The target is a DUF4829 domain-containing protein from Flavobacterium.

Target sequence: MKYILITLLPILILFSSCKDQTKNNHFDITPEKIDFEKEIMNDIFLKIVDTVSFKQMYLPSPKHTEKSTEAQDTIKRVIMVDSVYAVDNELINQLEEFYDTKITLPNNKPGYKFDYKIYSENKTYNFIEASEAKLDSIWNVNPNNVNGIIYFSRIQFDDNIKFGALSVGFGAGPKAGRGFIIFIKLKNNKWVIDKVTSIWVS

Starting antibody Fv, numbered sequentially along each chain: VH: QVQLVQSGSELKKPGASVKVSCKASGYHIHHYEMHWVRQAPGQGLEWMGWIFKLIGSITYADDFKGRFVFSLDTSVSTAYLQISSLKAEDTAVYYCARSSNINQAFLYWGQGTLVTVSS VL: DIVMTQSPLSLPVTPGEPASISCKSSQSLLNEDIAKYLLAWYLQKPGQSPQLLIYWASKRYSGVPDRFSGSGSGTDFTLKISRVEAEDVGVYYCKQDYKEHAFGQGTKLEIK

A model of the two together, with the target as the first chain:
Amino acid sequence: MKYILITLLPILILFSSCKDQTKNNHFDITPEKIDFEKEIMNDIFLKIVDTVSFKQMYLPSPKHTEKSTEAQDTIKRVIMVDSVYAVDNELINQLEEFYDTKITLPNNKPGYKFDYKIYSENKTYNFIEASEAKLDSIWNVNPNNVNGIIYFSRIQFDDNIKFGALSVGFGAGPKAGRGFIIFIKLKNNKWVIDKVTSIWVS
Amino acid sequence: QVQLVQSGSELKKPGASVKVSCKASGYHIHHYEMHWVRQAPGQGLEWMGWIFKLIGSITYADDFKGRFVFSLDTSVSTAYLQISSLKAEDTAVYYCARSSNINQAFLYWGQGTLVTVSS
Amino acid sequence: DIVMTQSPLSLPVTPGEPASISCKSSQSLLNEDIAKYLLAWYLQKPGQSPQLLIYWASKRYSGVPDRFSGSGSGTDFTLKISRVEAEDVGVYYCKQDYKEHAFGQGTKLEIK
Repeated sequence: MKYILITLLPILILFSSCKDQTKNNHFDITPEKIDFEKEIMNDIFLKIVDTVSFKQMYLPSPKHTEKSTEAQDTIKRVIMVDSVYAVDNELINQLEEFYDTKITLPNNKPGYKFDYKIYSENKTYNFIEASEAKLDSIWNVNPNNVNGIIYFSRIQFDDNIKFGALSVGFGAGPKAGRGFIIFIKLKNNKWVIDKVTSIWVS
Repeated sequence: QVQLVQSGSELKKPGASVKVSCKASGYHIHHYEMHWVRQAPGQGLEWMGWIFKLIGSITYADDFKGRFVFSLDTSVSTAYLQISSLKAEDTAVYYCARSSNINQAFLYWGQGTLVTVSS
Repeated sequence: DIVMTQSPLSLPVTPGEPASISCKSSQSLLNEDIAKYLLAWYLQKPGQSPQLLIYWASKRYSGVPDRFSGSGSGTDFTLKISRVEAEDVGVYYCKQDYKEHAFGQGTKLEIK
């Protein structure tokens, strides 16, 4: 009832009068539950971070076999998390090619601020928010000992919502950036990573 | 809709500096690489390098190390190319271009900024 | 550094006839992870910014007419125009995207 009035009000206001600058554009109305993608991220976000951060590729200086160094086990990696960006049309083409399917329902939703704080209980990562001030300093002084920054797109799904894809970037320094396409699939009512494809290195 | 709008043409004397701006709209400028491309009068395209502030990457092609500086100001969604100690051979059109995160091609280009350096 | 060599540098064409432009790289442009050659083609029409035509050697960018096609593998790449139209006049550039970026010298296509 009220949703129909809201939808009609913007149209009717455009025809009759629109005097409300109090409508703060685009942050009040998400009735279709942006949470669908966010809930899927509950299944896969930490697995994505494990995959793209290459923690196994960055061996600690003191190497102690199977036990890993004590400092490495007790010190969480600081990962800066940026906002989620919108789907690129090429991501849709990649999803179509990988799963041999046609996509008629593109994800046209805008980017959003990722709620990384709900993953704070993990034993490996301290997540912090990306900000302009932190971006300006992390590669010079690095006062928070940032180990890297992750950024990713919204998920493009196939029309049946059985498969999906997102692009993911990870930077650990000026010459340590990588980009990926991550394909995901629904398996036993949970979303899992199906394929990780490296698409660029800086 | 993604759009890159560059600052207007510049006429400079040798030894001066210039700062070309490239204002982005339709996306968040720090999520993507911003590239700079030079085209001297009657010549081909030269890739100058790129800036990707999110990962702290700034790369200059060999011929552009030194007097050429890339920067971003995310608060005004603008990339900058600064050229110091201008020489006559810096006379060119300078383009900004945004790459794709997927295919690395330059999908969006600014309209170009003519910098003329003459005494 | 990867050197890109285009030929011919000048290509006069009669309207309605085909055109073919060669681009050669000094090393392979294959990204093995995605099985794609990281080679793009651009057209710069007179007085305009460059515009993307082809990426990954053979993929037409959205909105590009199907008379444009790209092919090639390894180090040898070709852009073909099946029937040249007056609006196709300009300079064509290949660009490698494998190791940073580098343009070819350009091929000026003209109507004769």

Every structure and binding effect described here is computed, not measured.

## Step 1: VH I55L and VL I34V

VH Ile55 rests against target Tyr151 and Gly171, and VL Ile34 against target Thr197. Computed binding goes up, and this becomes the working design. VH Leu55 keeps only the Gly171 contact, while VL Val34 moves to target Ser198 and Ile199. The new shapes may fit better, but the contacts do not clearly explain the gain.

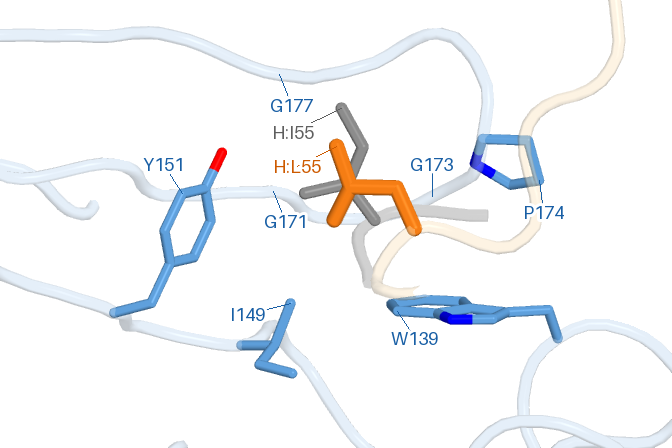
VH I55L near target Tyr151 and Gly171, with the old side chain gray, the new one orange and target residues blue. Here and below, any dashes link polar atoms that lie close in one sampled model; some don't hold up in repeat predictions, and the text doesn't count them.

## Step 2: VH L55R and VL D33G/Y55K

VH Leu55 touches target Gly171, VL Asp33 grazes target Ser198 and Val201, and framework VL Tyr55 hydrogen-bonds to target Glu90. The set is predicted to be deleterious and is dropped. VH Arg55 reaches target Trp139 and Trp200, and VL Lys55 forms a salt bridge with Glu90. Lost packing at target Gly171 and Ile149 may outweigh these additions.

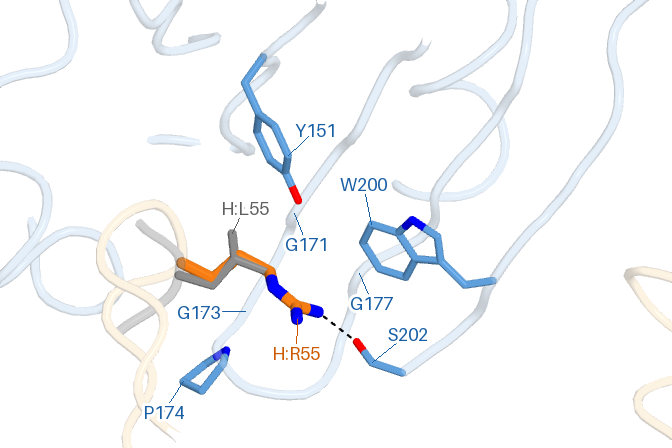
VH L55R near target Gly171 and Trp200.

## Step 3: VH G56E/Q104M

VH Gly56 brushes target Trp139 and Pro174, and VH Gln104 lies against target Trp200. The predicted effect is neutral, so the working design stands. VH Met104 keeps the Trp200 contact and VH Glu56 meets target Leu135, but VH Lys53 loses its salt bridge to target Asp136. Gains and losses appear to cancel.

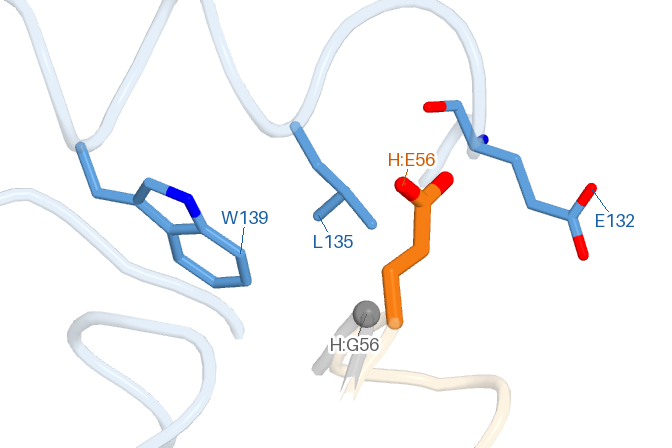
VH G56E near target Leu135 and Trp139.

## Step 4: VH Y32E/L55M and VL Y61N

VH Tyr32 skims target Tyr85, Ala86 and Asp88, VH Leu55 contacts target Gly171, and VL Tyr61 leans on target Glu90. Computed binding goes down, and none is kept. VH Met55 still reaches Gly171, but neither tyrosine's replacement holds a lasting contact. VH His31 also loses its hydrogen bonds to target Ser83, suggesting a disturbed CDR-H1.

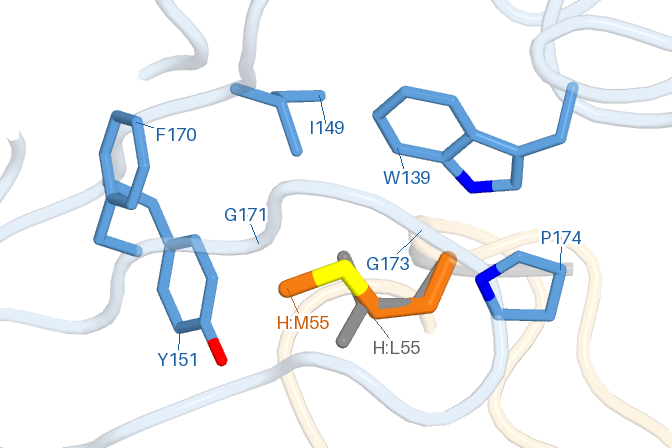
VH L55M near target Trp139 and Gly171.

## Step 5: VH S57D and VL Y55W

VH Ser57 hydrogen-bonds to the backbone of target Pro174, and VL Tyr55 to target Glu90. Predicted to be deleterious, the pair is set aside. VH Asp57 pairs with target Lys175 instead, while VL Trp55 hardly reaches Glu90. The new salt bridge probably cannot repay both hydrogen bonds and a lost bridge between VH Arg98 and target Asp88.

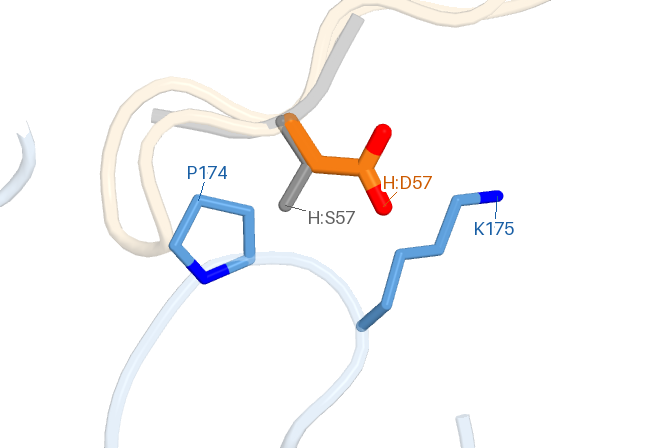
VH S57D near target Pro174 and Lys175.

## Step 6: VH G56T and VL Y61R

VH Gly56 lightly touches target Trp139 and Pro174, and VL Tyr61 sits against target Glu90. The replacements send computed binding down and are discarded. VH Thr56 settles against Trp139, whereas VL Arg61 forms no salt bridge with Glu90 and only grazes it. Losing aromatic packing or glycine's backbone freedom could be responsible.

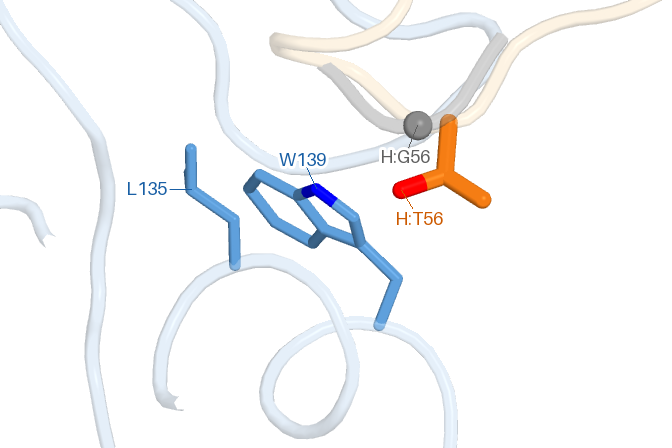
VH G56T near target Leu135 and Trp139.

## Step 7: VH H30R/K53R

His30 in CDR-H1 hydrogen-bonds to target Asp82, and Lys53 in CDR-H2 pairs with target Asp136. The replacements are predicted to be beneficial and join the working design. VH Arg30 forms salt bridges with target Asp82 and Glu132, and VH Arg53 with Glu132 and Asp136. Both also bond to the target backbone. Arginine's broad, charged tip can engage several oxygens at once, which likely suits this acidic patch.

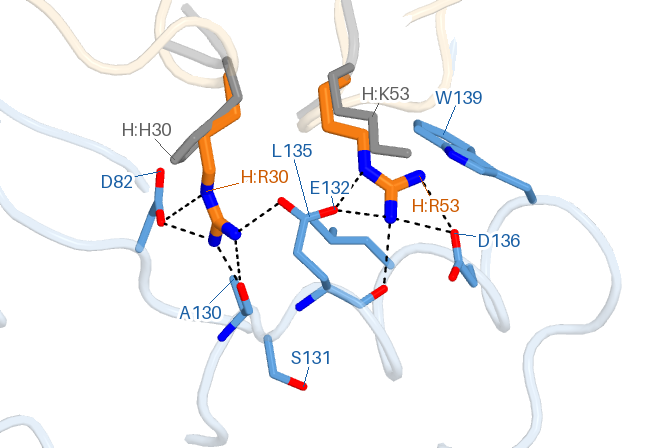
VH H30R/K53R near target Asp82, Glu132 and Asp136.

## Step 8: VH H31V/R53N

VH His31 hydrogen-bonds to target Asp82 and Ser83, while VH Arg53 bridges target Glu132 and Asp136. Computed binding goes down sharply, and the working design is unchanged. VH Val31 retains only packing against target Tyr85, VH Asn53 has marginal contacts, and VH Arg30 lets go of Glu132. The pair seems to dismantle much of the polar network.

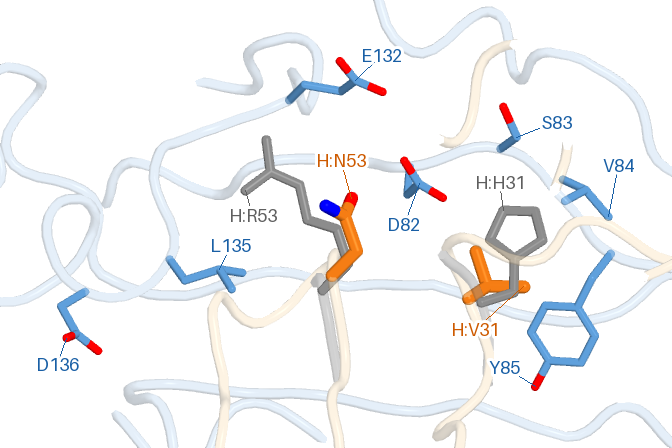
VH H31V/R53N near target Asp82, Ser83, Glu132 and Asp136.

## Step 9: VH R30Y and VL N31L

VH Arg30 bridges target Asp82 and Glu132, and VL Asn31 just reaches target Ile199. The prediction is strongly deleterious, so neither is kept. VH Tyr30 rests on Glu132 with no salt bridges, and VH Arg53 loses its own bridge to that residue. VL Leu31 remains peripheral, making the lost charge the likelier cause.

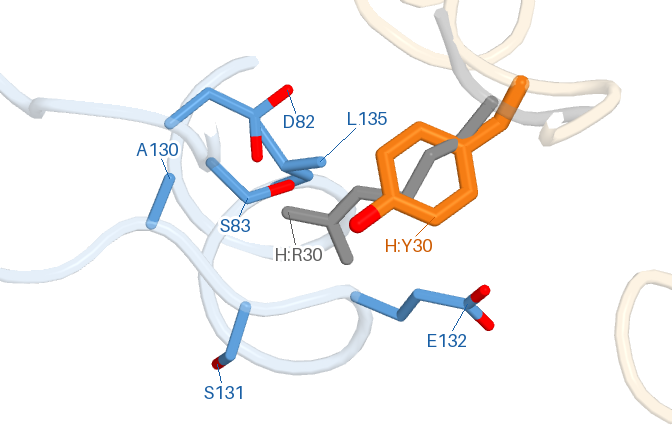
VH R30Y near target Asp82 and Glu132.

## Step 10: VH H31A/N101V and VL D33P

VH His31 bonds to target Asp82 and Ser83, VH Asn101 makes a backbone hydrogen bond to target Trp200, and VL Asp33 contacts target Ser198. Computed binding goes down, and the set is dropped. VH Val101 preserves the backbone bond, but VH Ala31 and VL Pro33 make only faint contact. The missing hydrogen bonds at VH position 31 plausibly contribute.

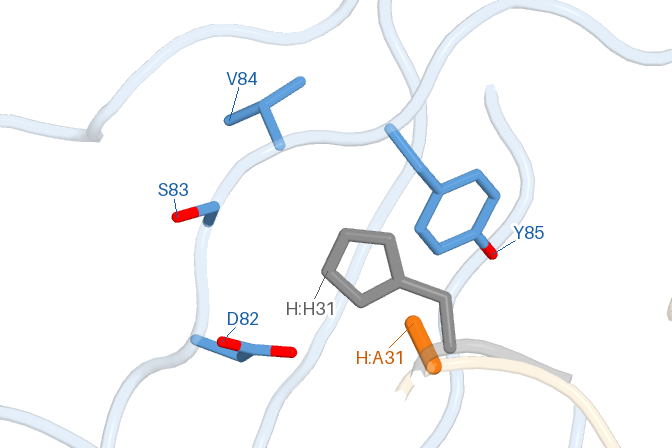
VH H31A near target Asp82 and Ser83.

## Step 11: VH H31Q/N101F/N103S

VH His31 bonds to target Asp82 and Ser83. In CDR-H3, Asn101 has only its backbone bond to target Trp200, and Asn103 brushes target Glu90. Computed binding goes up, and all three enter the working design.

VH Gln31 keeps both hydrogen-bond partners, and VH Ser103 and Ser100 now bond to Glu90. VH Phe101 retains the backbone bond and nestles among target Tyr151, Ser167, Val168, Gly169, Gly179, Ile199 and Trp200. Its ring probably fills space left open by the strand glycines, though no replacement can be credited alone.

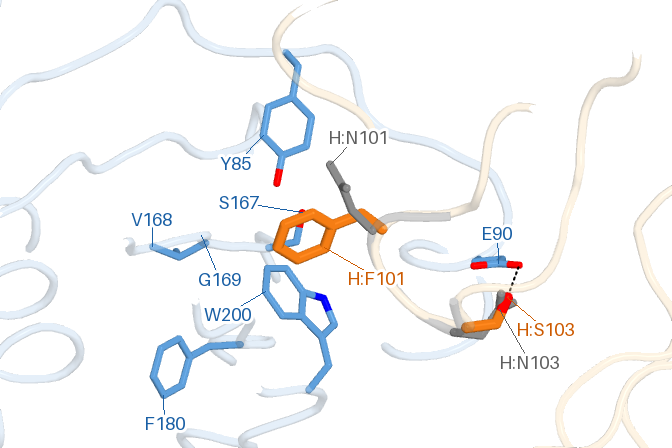
VH N101F/N103S near target Glu90, Gly169 and Trp200.

## Step 12: VH S57N/I102K/L107P

VH Ile102 sits among target Glu90, Leu91, Gln94, Ile181 and Ile199. VH Ser57 bonds to the backbone of target Pro174, and VH Leu107 grazes Glu90. This set is predicted to be strongly deleterious and is rejected. VH Asn57 keeps the bond. VH Lys102 gains a salt bridge to Glu90 but leaves Leu91 and Ile181, and VH Phe101 loses some packing. A charge likely fits this partly hydrophobic site poorly, and proline may distort the loop.

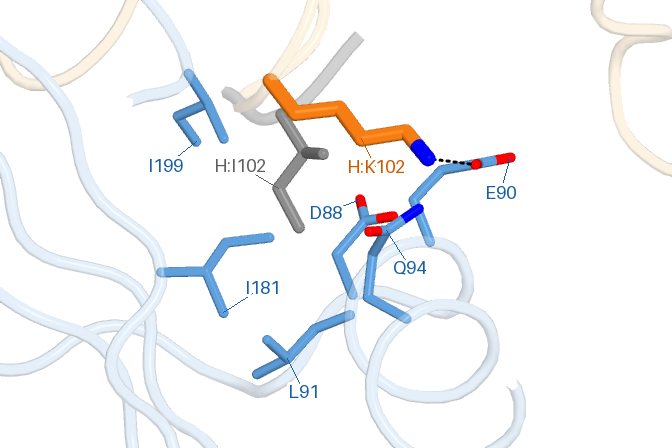
VH I102K near target Glu90, Leu91 and Ile181.

## Step 13: VH L54F/L107Y

VH Leu54 fits between target Asp82, Leu135, Ile149 and Tyr151, while VH Leu107 skims target Glu90. With both enlarged, computed binding goes down, so the leucines stay. VH Tyr107 lies against Glu90, but VH Ser103 loses its backbone bond there. VH Phe54 trades Asp82 and Leu135 for target Ile150, and nearby CDR-H2 residues lose packing, which suggests crowding.

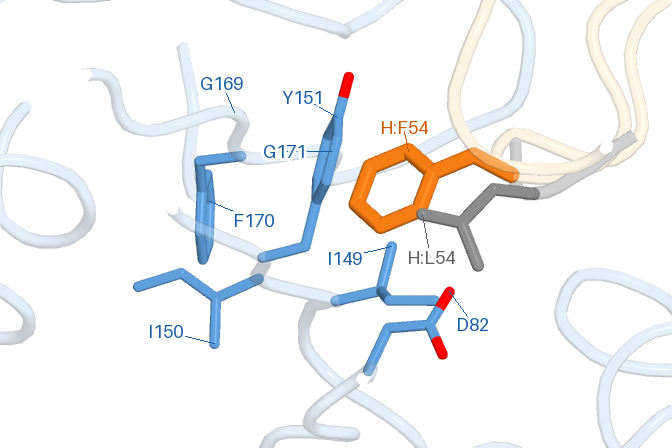
VH L54F near target Ile149, Ile150 and Tyr151.

## Step 14: VH Q31Y and VL Y55F

VH Gln31 bonds to target Asp82 and Ser83, and VL Tyr55 now bonds to target Asn93 while touching Glu90. The pair is predicted to be deleterious and is not retained. VH Tyr31 keeps the Ser83 bonds but not the one to Asp82, and VL Phe55, lacking the hydroxyl, has no stable contact. Both lost hydrogen bonds may matter.

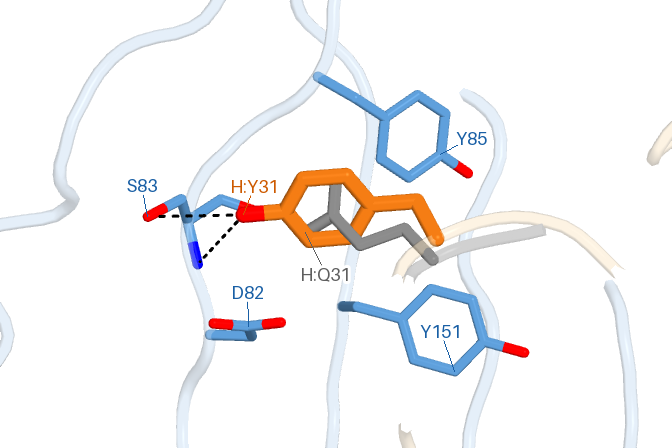
VH Q31Y near target Asp82, Ser83 and Tyr85.

## Step 15: VH L55D/S103R

VH Leu55 lies against target Ile149 and Gly171, and VH Ser103 bonds twice to target Glu90. Computed binding goes down steeply, leaving the working design as it is. VH Asp55 bonds to target Trp139, and VH Arg103 turns to target Trp200 and Val201. The binder shifts, and CDR-H1 loses bonds to target Asp82 and Glu132. Charged side chains seem ill suited to one or both sites.

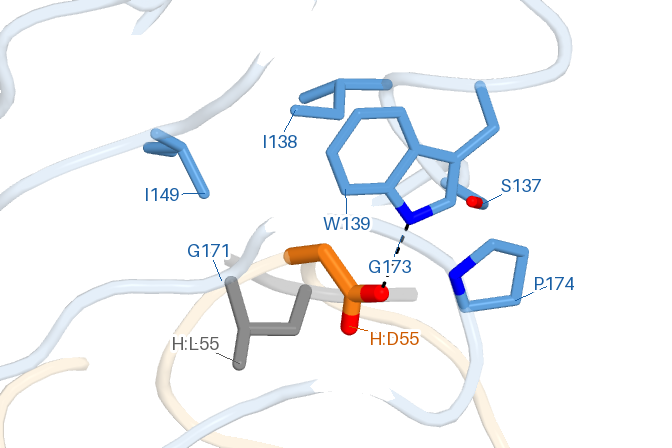
VH L55D near target Trp139, Ile149 and Gly171.

## Step 16: VH S100G and VL K36T

VH Ser100 hydrogen-bonds to target Glu90, and VL Lys36 forms a salt bridge with target Glu97. The prediction is neutral, and the pair is not adopted. Both interactions disappear, while VH Ile102 gains a backbone bond to Glu90. Either they contribute little or new contacts compensate.

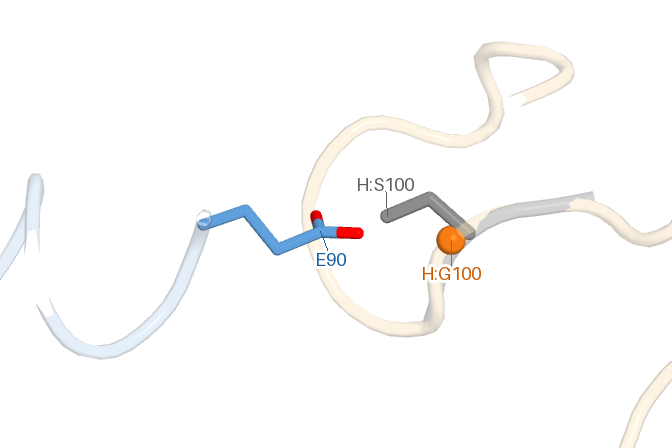
VH S100G near target Glu90.

## What the predictions favor

The best design comes from step 11 and carries VH H30R/H31Q/K53R/I55L/N101F/N103S and VL I34V. Its computed binding is far above that of the starting Fv.

Final sequence: VH: QVQLVQSGSELKKPGASVKVSCKASGYHIRQYEMHWVRQAPGQGLEWMGWIFRLLGSITYADDFKGRFVFSLDTSVSTAYLQISSLKAEDTAVYYCARSSFISQAFLYWGQGTLVTVSS VL: DIVMTQSPLSLPVTPGEPASISCKSSQSLLNEDVAKYLLAWYLQKPGQSPQLLIYWASKRYSGVPDRFSGSGSGTDFTLKISRVEAEDVGVYYCKQDYKEHAFGQGTKLEIK

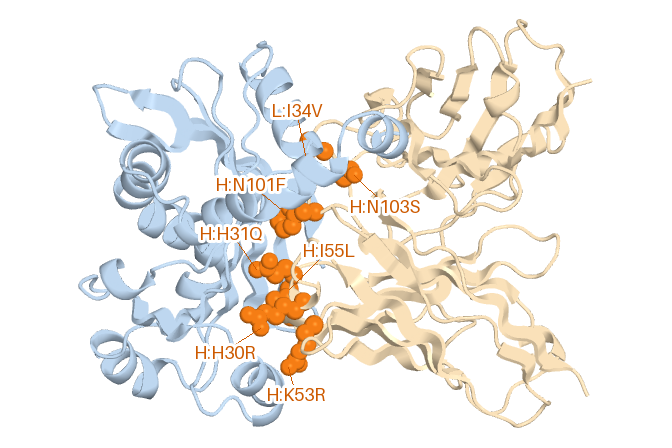
The final complex, with the target pale blue, the binder pale orange and side chains that differ from the start as orange spheres.

Because replacements were made in groups, preferences at single positions are inferences. The predictions favor an interface carried mainly by VH. Arginines at VH 30 and 53 suit target Asp82, Glu132 and Asp136, alongside glutamine or histidine at VH 31 to hydrogen-bond to both target Asp82 and Ser83.

Against the target's strands, they favor leucines at VH 54 and 55, phenylalanine at VH 101 and isoleucine at VH 102. Near target Glu90, they favor a small polar serine at VH 103 and tyrosine at VL 55.

Changes to avoid are those that accompany lower computed binding: removing either arginine, losing the hydrogen bonds at VH 31, placing charge at VH 55, 102 or 103, enlarging VH 54, or replacing VL Tyr55. A new salt bridge is not predicted to help when it comes at the expense of established packing.